# Designing a minibinder for the Rieske subunit of cytochrome bc1

How does a helical protein grip a surface where oily side chains lie among negative charges? This site on the cytochrome bc1 complex Rieske iron-sulfur subunit from Actinomycetota, formed mostly by loops and strands, poses that problem. Burying leucine, valine and phenylalanine is generally favorable, but covering an aspartate or glutamate carries a cost unless a polar partner replaces the water it loses.

Target sequence: MDDARELTRRTAIALGGAGALVLAGCAPGGDGAGESSGGSGDSGSGPTPSAAAGEDVAALADIPVGGSISATIGDEPVLLAQPTAGDVVAFSAICTHQHCVVAPAGERFECPCHGSAFDAATGEVLNGPALEPLPSVAVTVDGDRVVTS

Starting binder, 85 residues: SLYYRLPPEMRRFAREMQRLYREEIREFVERLRRGEASEEDKRRFLVGLMREVRERFREEFPGASPQELILFMRVMRAEFRKMLQ

In silico complex, binder last:
């Protein structure tokens, strides 16, 4: 039990890095639109959005432990949560009901349009009318910064 | 597969959750087949299952990291969606 839990925590940190899985480190190029290489991770790997690995998102210290903030990645609104110190998770802020922008509300995210609520740690629906979770966005902590991965 | 990225104890728990909800899911699938439930009803049903397994996971693994919880929830959603086909 103890060994499995310690390995699980270490594996989860690696999965956090692996959810970010060196795409941040392996994608030196990328741009916001075309092939205008800037040396940042603008390799255009996503289907439509061109956010690249390694893009700065927020300072870790700006995200309350046990809380959440709004941020942006490229032109896309996102939500950042820090459920435990040093563990940051990110989600699209676009409500899965009718595309209103969802706001942070501590341990939850709340959509102002029709009252959908989402768990800040998982993006899962807590209360409708939304029926789908908020899509995850890959991020990792690099020093005192939160970056895309 | 995402399932094999889970630690062994969480894989066992995922199988336990599948067994726990198997009959309820089977009954719902029969309603779908008879036209007594819609695709929107299926999505609402899945929201309920996911809420329940999140609560059970947190009770079983109170020290789990957020990344472990997210991975578990992704695994369970995929498995329940398969069972609901």

All structures and changes in binding described here are computational predictions, not experimental observations. Each variant is built from the incumbent, the best design so far, and compared with it. Substitutions are always in the binder, and residues of the target are identified as such.

## 1. What does glutamate 27 to arginine do?

Result: The variant scores level with the incumbent, and the substitution is not kept. Position 27, in helix 1, has no lasting contact with the target as either residue. The binder settles a little differently, but the reversed charge finds no partner.

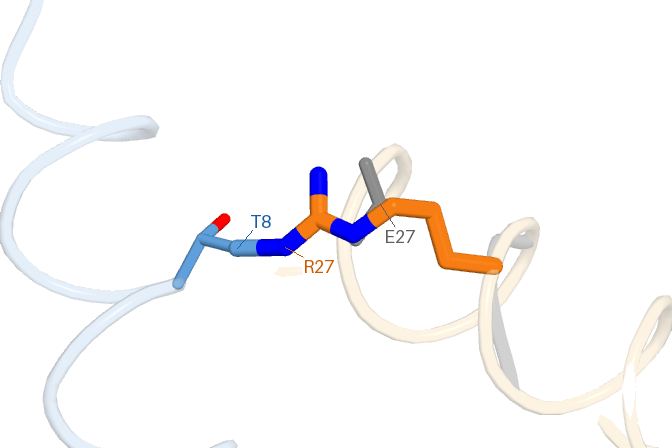
Glutamate 27 to arginine near target Thr8, with the old binder overlaid on the new pose, the old side chain gray, the new one orange and target residues blue. Each close-up shows one of several predicted models, with close polar atoms joined by dashes; the text counts only contacts that most of the models share.

## 2. What comes of glutamate 40 to tyrosine, serine 65 to tyrosine and isoleucine 70 to leucine?

Result: This variant scores far below the incumbent and has no reliable placement on the target. In the incumbent, Glu40 in helix 2 rests against target Leu131, Ile70 in helix 3 meets target Val89 and Phe91, and the loop residue Ser65 makes no steady contact. Two new aromatic rings may be hard to accommodate, but the three effects cannot be separated here.

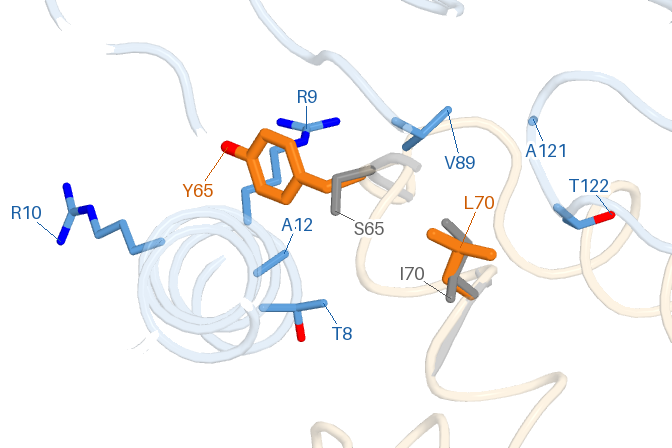
Isoleucine 70 to leucine and serine 65 to tyrosine, overlaid on the incumbent's pose, with target residues including Thr8, Arg9, Val89 and Thr122.

## 3. How do glutamate 40 to isoleucine, isoleucine 70 to phenylalanine and arginine 77 to glycine fare?

Result: Together they score far below the incumbent, leaving the binding geometry uncertain. Arg77 in helix 3 forms salt bridges with target Glu124 and Glu132 and leans on target Pro133. Glycine can do none of this and tends to destabilize helices. That is a plausible cause, though the contacts at positions 40 and 70 are altered too.

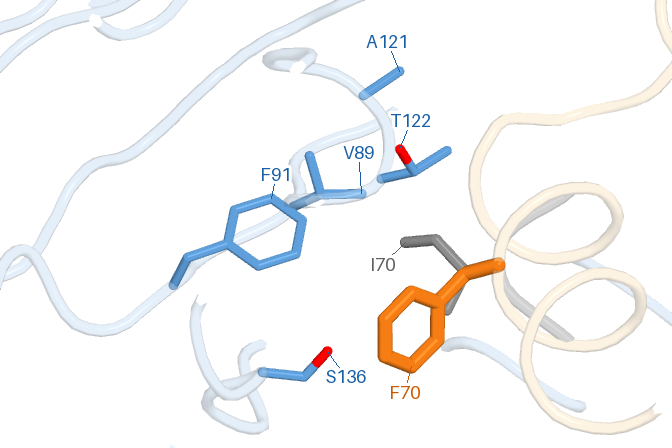
Isoleucine 70 to phenylalanine, overlaid on the incumbent's pose, with target Val89, Phe91, Thr122 and Ser136.

## 4. What is the effect of proline 66 to lysine?

Result: The variant falls far below the incumbent. Pro66, at the start of helix 3, nestles against target Pro83 and Asp87. Lysine might seem a natural partner for that aspartate, yet no dependable complex emerges. The compact, rigid ring probably supplies a fit that a long, flexible chain cannot.

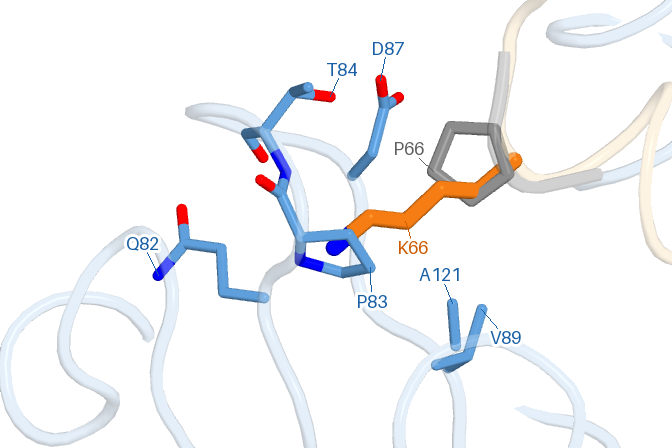
Proline 66 to lysine, overlaid on the incumbent's pose, with target Pro83, Thr84, Asp87 and Val89.

## 5. What happens with serine 65 to phenylalanine?

Result: It scores far below the incumbent, with no clear docking position. Ser65 has no steady target contact to lose, so contacts do not explain this. A serine just before a helix often caps it, and a bulky ring could remove that support or crowd the interface edge. The tyrosine in variant 2 might do likewise.

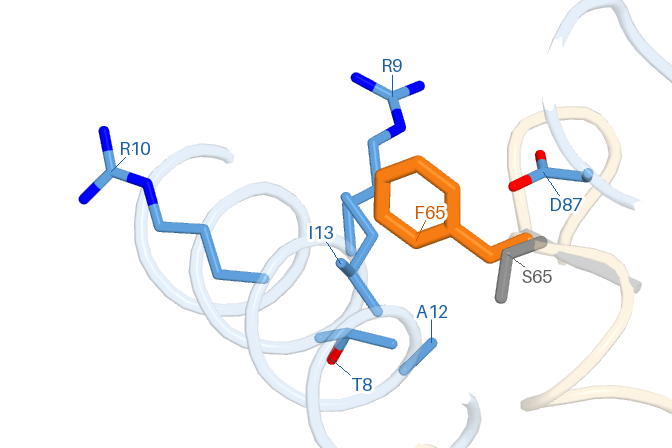
Serine 65 to phenylalanine, overlaid on the incumbent's pose, with target Thr8, Arg9, Ile13 and Asp87.

## 6. How does arginine 51 to phenylalanine compare?

Result: The substitution scores below the incumbent. Arg51 in helix 2 only grazes target Leu126, and with phenylalanine the binder cannot be placed with confidence. A nearby leucine is apparently not enough to reward a hydrophobic ring, and arginine's reach or polarity may matter more than its faint contact suggests.

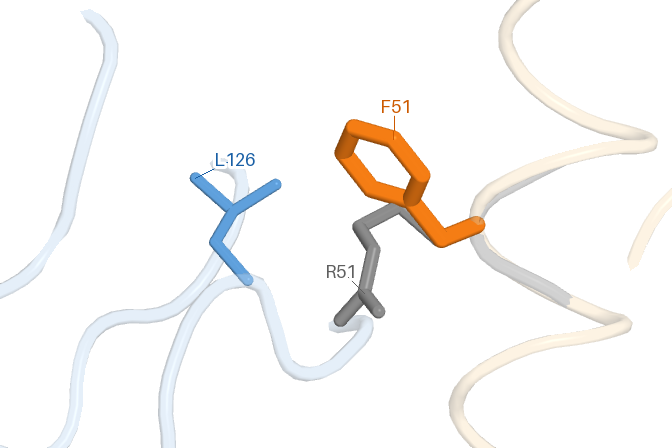
Arginine 51 to phenylalanine, overlaid on the incumbent's pose, with target Leu126.

## 7. What follows from arginine 54 to asparagine, arginine 58 to tyrosine and leucine 69 to alanine?

Result: The combination lands far below the incumbent, without a trustworthy pose. Arg54 and Arg58 in helix 2 both form salt bridges with target Asp119, while Leu69 in helix 3 lies against target Thr122. The aspartate loses both positive partners and the threonine loses cover. Either loss could contribute.

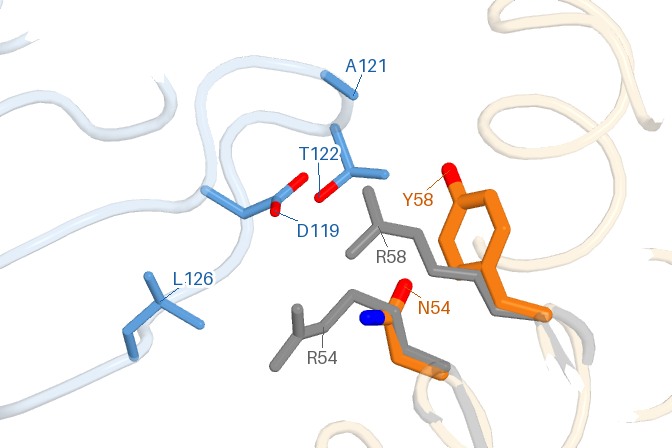
Arginine 54 to asparagine and arginine 58 to tyrosine, overlaid on the incumbent's pose, with target Asp119, Thr122 and Leu126.

## 8. What does glutamate 40 to alanine change?

Result: The variant scores below the incumbent, and its position on the target is unresolved. Alanine is probably too short to reach target Leu131 as Glu40 does. The larger tyrosine and isoleucine also appear only in lower-scoring variants, so glutamate's flexibility or charge may count alongside its length.

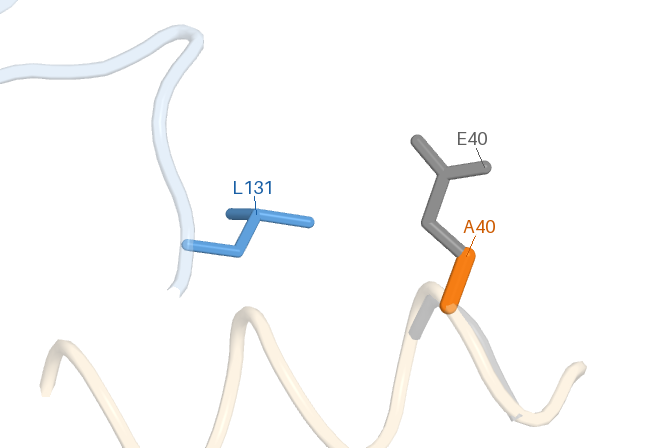
Glutamate 40 to alanine, overlaid on the incumbent's pose, with target Leu131.

## 9. What about proline 7 to lysine, glutamate 9 to aspartate and alanine 64 to glutamate?

Result: The variant roughly ties with the incumbent, which stays. Positions 7 and 64 lie in loops and position 9 in helix 1, and none engages the target consistently before or after. The binder moves somewhat, but the new charges seem to remain in solvent.

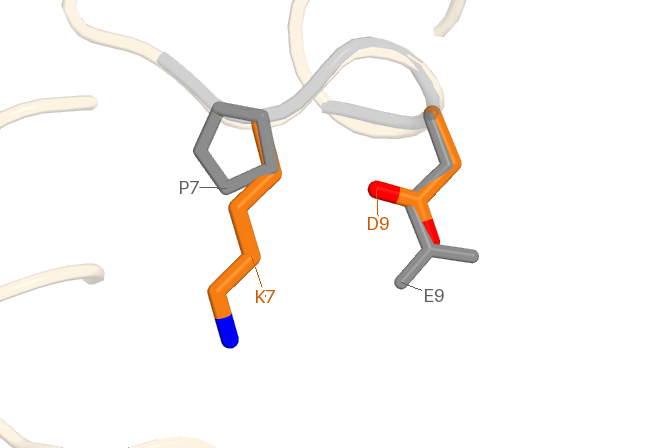
Glutamate 9 to aspartate and proline 7 to lysine, with the old binder overlaid on the new pose and no target residue close enough to draw.

## 10. Where do glutamate 9 to arginine, isoleucine 70 to alanine and arginine 77 to lysine lead?

Result: They score far below the incumbent, and no convincing complex forms. Glu9 has no contact to lose. Alanine 70 would leave a gap over target Val89 and Phe91. Lysine 77 keeps the charge but lacks arginine's broad guanidinium group, which may be needed to span target Glu124 and Glu132. Neither explanation is tested alone.

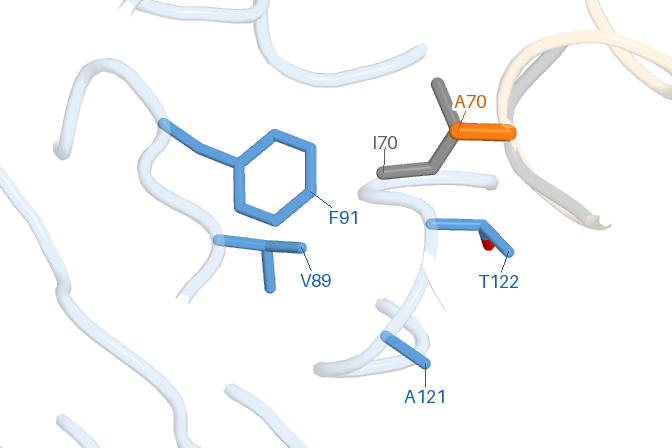
Isoleucine 70 to alanine, overlaid on the incumbent's pose, with target Val89, Phe91, Ala121 and Thr122.

## 11. How do alanine 64 to valine, leucine 69 to isoleucine and methionine 73 to serine perform?

Result: The variant comes in far below the incumbent, with its docking in doubt. In helix 3, Leu69 touches target Thr122 and Met73 lies along target Glu124, while Ala64 has no steady partner. Serine gives up most of methionine's reach, and isoleucine brings a branch close to the backbone, so the two may jointly spoil this helix face.

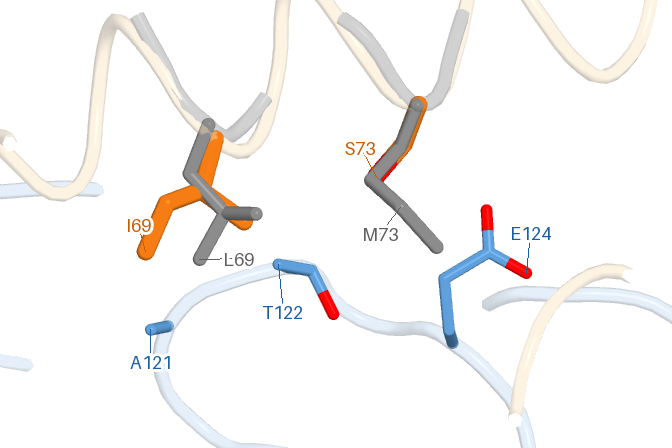
Methionine 73 to serine and leucine 69 to isoleucine, overlaid on the incumbent's pose, with target Ala121, Thr122 and Glu124.

## 12. What does isoleucine 70 to leucine do by itself?

Result: It scores far above the incumbent and takes its place. Where Ile70 meets target Val89 and Phe91, Leu70 meets target Phe91 and Thr122. The binder repositions, bringing its Met50 against target Glu124 and its Met73 against target Thr122.

The two side chains are isomers, but leucine branches farther from the backbone and favors helices more, which probably lets helices 2 and 3 seat more snugly. Variant 2 carries this same leucine, so its drop points to one or both tyrosines.

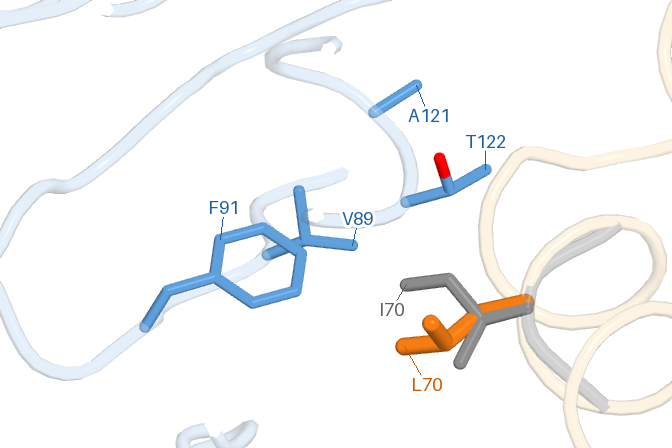
Isoleucine 70 to leucine, with the old binder overlaid on the new pose, beside target Val89, Phe91, Ala121 and Thr122.

## 13. What is the outcome of arginine 12 to glutamate?

Result: The variant scores about the same as the Leu70 incumbent and is set aside. Neither side chain at this helix 1 position holds on to the target. Despite some movement of the binder, the charge reversal makes little predicted difference.

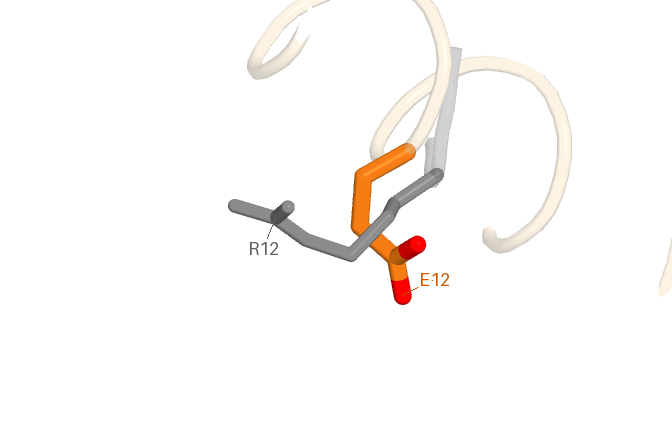
Arginine 12 to glutamate, with no target residue close enough to draw.

## 14. What do tyrosine 3 to phenylalanine, arginine 12 to glutamate and arginine 74 to glutamine do together?

Result: The variant scores above the incumbent, and all three substitutions are carried forward. Arg74 in helix 3 has no regular partner, whereas Gln74 forms a hydrogen bond with target Ser136. Position 3, in a loop, and position 12 remain out of contact. As the binder adjusts, its Leu20 leaves target Arg9 and its Arg54 stops resting against target Asp119.

The new hydrogen bond is the likeliest source of the gain, since Glu12 alone changes little, but Gln74 is not separated from Phe3.

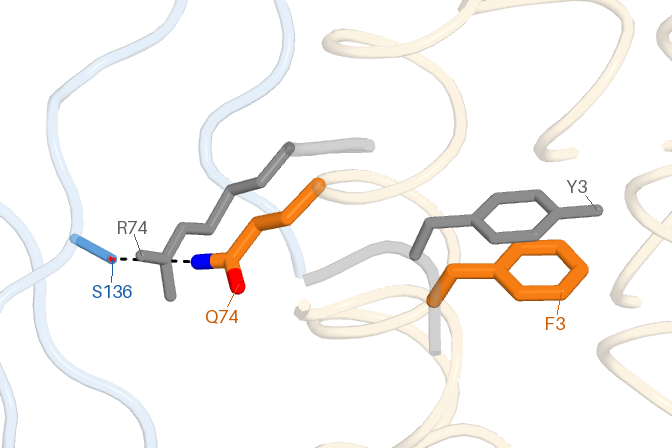
Arginine 74 to glutamine and tyrosine 3 to phenylalanine, with target Ser136.

## 15. What results from glutamate 23 to leucine, valine 47 to tryptophan and methionine 50 to leucine?

Result: This set scores far below the incumbent and yields no credible pose. In helix 2, Val47 fits against target Val125 and Leu131, and Met50 reaches target Glu124. Glu23 in helix 1 has no steady contact. Tryptophan may overfill the valine's space and leucine may fall short of methionine's reach, though their shares are unknown.

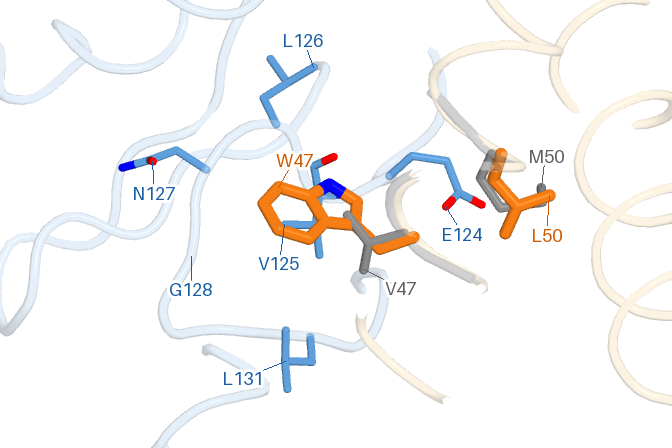
Valine 47 to tryptophan and methionine 50 to leucine, overlaid on the incumbent's pose, with target Glu124, Val125, Leu126 and Leu131.

## 16. How do leucine 20 to methionine, arginine 58 to methionine and arginine 77 to asparagine turn out?

Result: The variant ends far below the incumbent, with no well-defined placement. Leu20 in helix 1 touches target Leu7, a role methionine might preserve. Losing both arginines looks more serious, since it removes salt bridges to target Asp119, Glu124 and Glu132 at once.

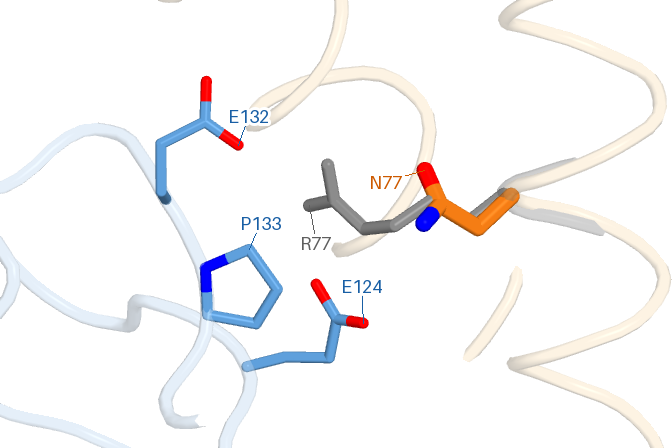
Arginine 77 to asparagine, overlaid on the incumbent's pose, with target Glu124, Glu132 and Pro133.

## 17. What happens with glutamine 67 to aspartate?

Result: It scores far below the incumbent, and the predicted complex becomes unreliable. Gln67 in helix 3 lies against target Asp87 and hydrogen-bonds to the backbone of target Val88. Aspartate is shorter, cannot donate a hydrogen bond from its charged side chain, and probably repels target Asp87.

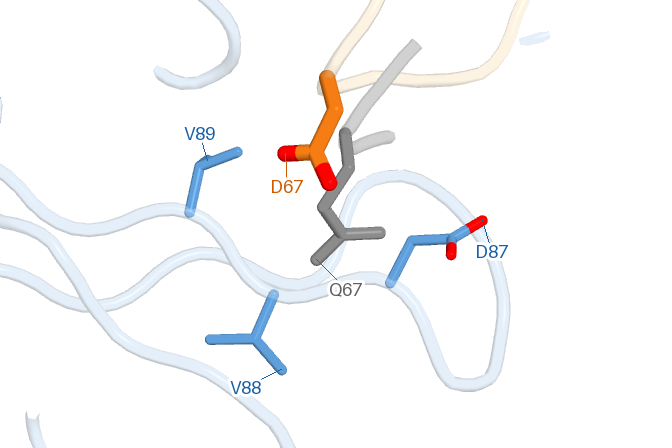
Glutamine 67 to aspartate, with target Asp87, Val88 and Val89.

## Which design scores highest?

Variant 14 is the overall best, scoring far above the start with a confidently predicted interface. It combines isoleucine 70 to leucine with tyrosine 3 to phenylalanine, arginine 12 to glutamate and arginine 74 to glutamine.

Final binder: SLFYRLPPEMREFAREMQRLYREEIREFVERLRRGEASEEDKRRFLVGLMREVRERFREEFPGASPQELLLFMQVMRAEFRKMLQ

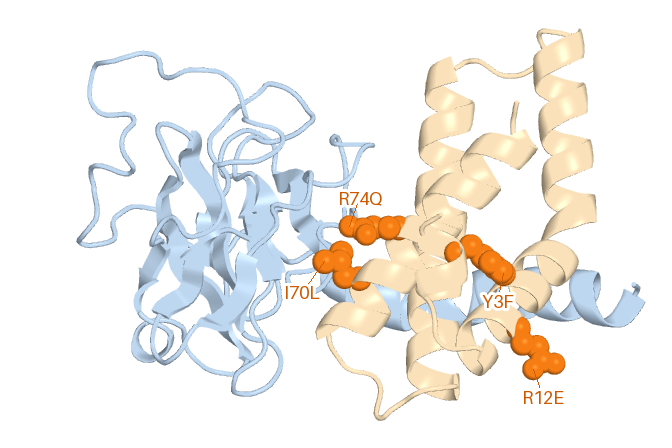
The whole final complex, with the target pale blue, the binder pale orange and the side chains that differ from the start as orange spheres.

## What does this target want from a binder?

The predictions favor closely fitted side chains on helices 2 and 3. The clearest preference is leucine at binder position 70, which in the final design covers target Val89, Phe91 and Thr122. Binder Leu69 and Met73 also meet that threonine, and rigid Pro66 fits target Pro83, Thr84 and Asp87. Compact Val47 and the long chains of Glu40, Arg43 and Arg44 gather around target Leu131, while Met50 and Met73 flank target Glu124.

Positive partners appear to suit the acidic residues: binder Arg58 pairs with target Asp119, Arg77 with target Glu124 and Glu132, and Arg81 with target Glu132. The evidence for Arg58 and Arg77 comes from combined substitutions, and Arg81 is untested. Hydrogen bonds complete the interface, from binder Arg51 and Gln67 to the backbones of target Leu126 and Val88 respectively, and from Gln74 to target Ser136.

The predictions argue against phenylalanine at binder positions 51 and 65, lysine at 66, aspartate at 67 and alanine at 40. Less directly, they discourage enlarging Val47, shrinking the hydrophobic residues of helix 3 or removing the salt-bridging arginines. Charge changes away from the interface bring little predicted benefit.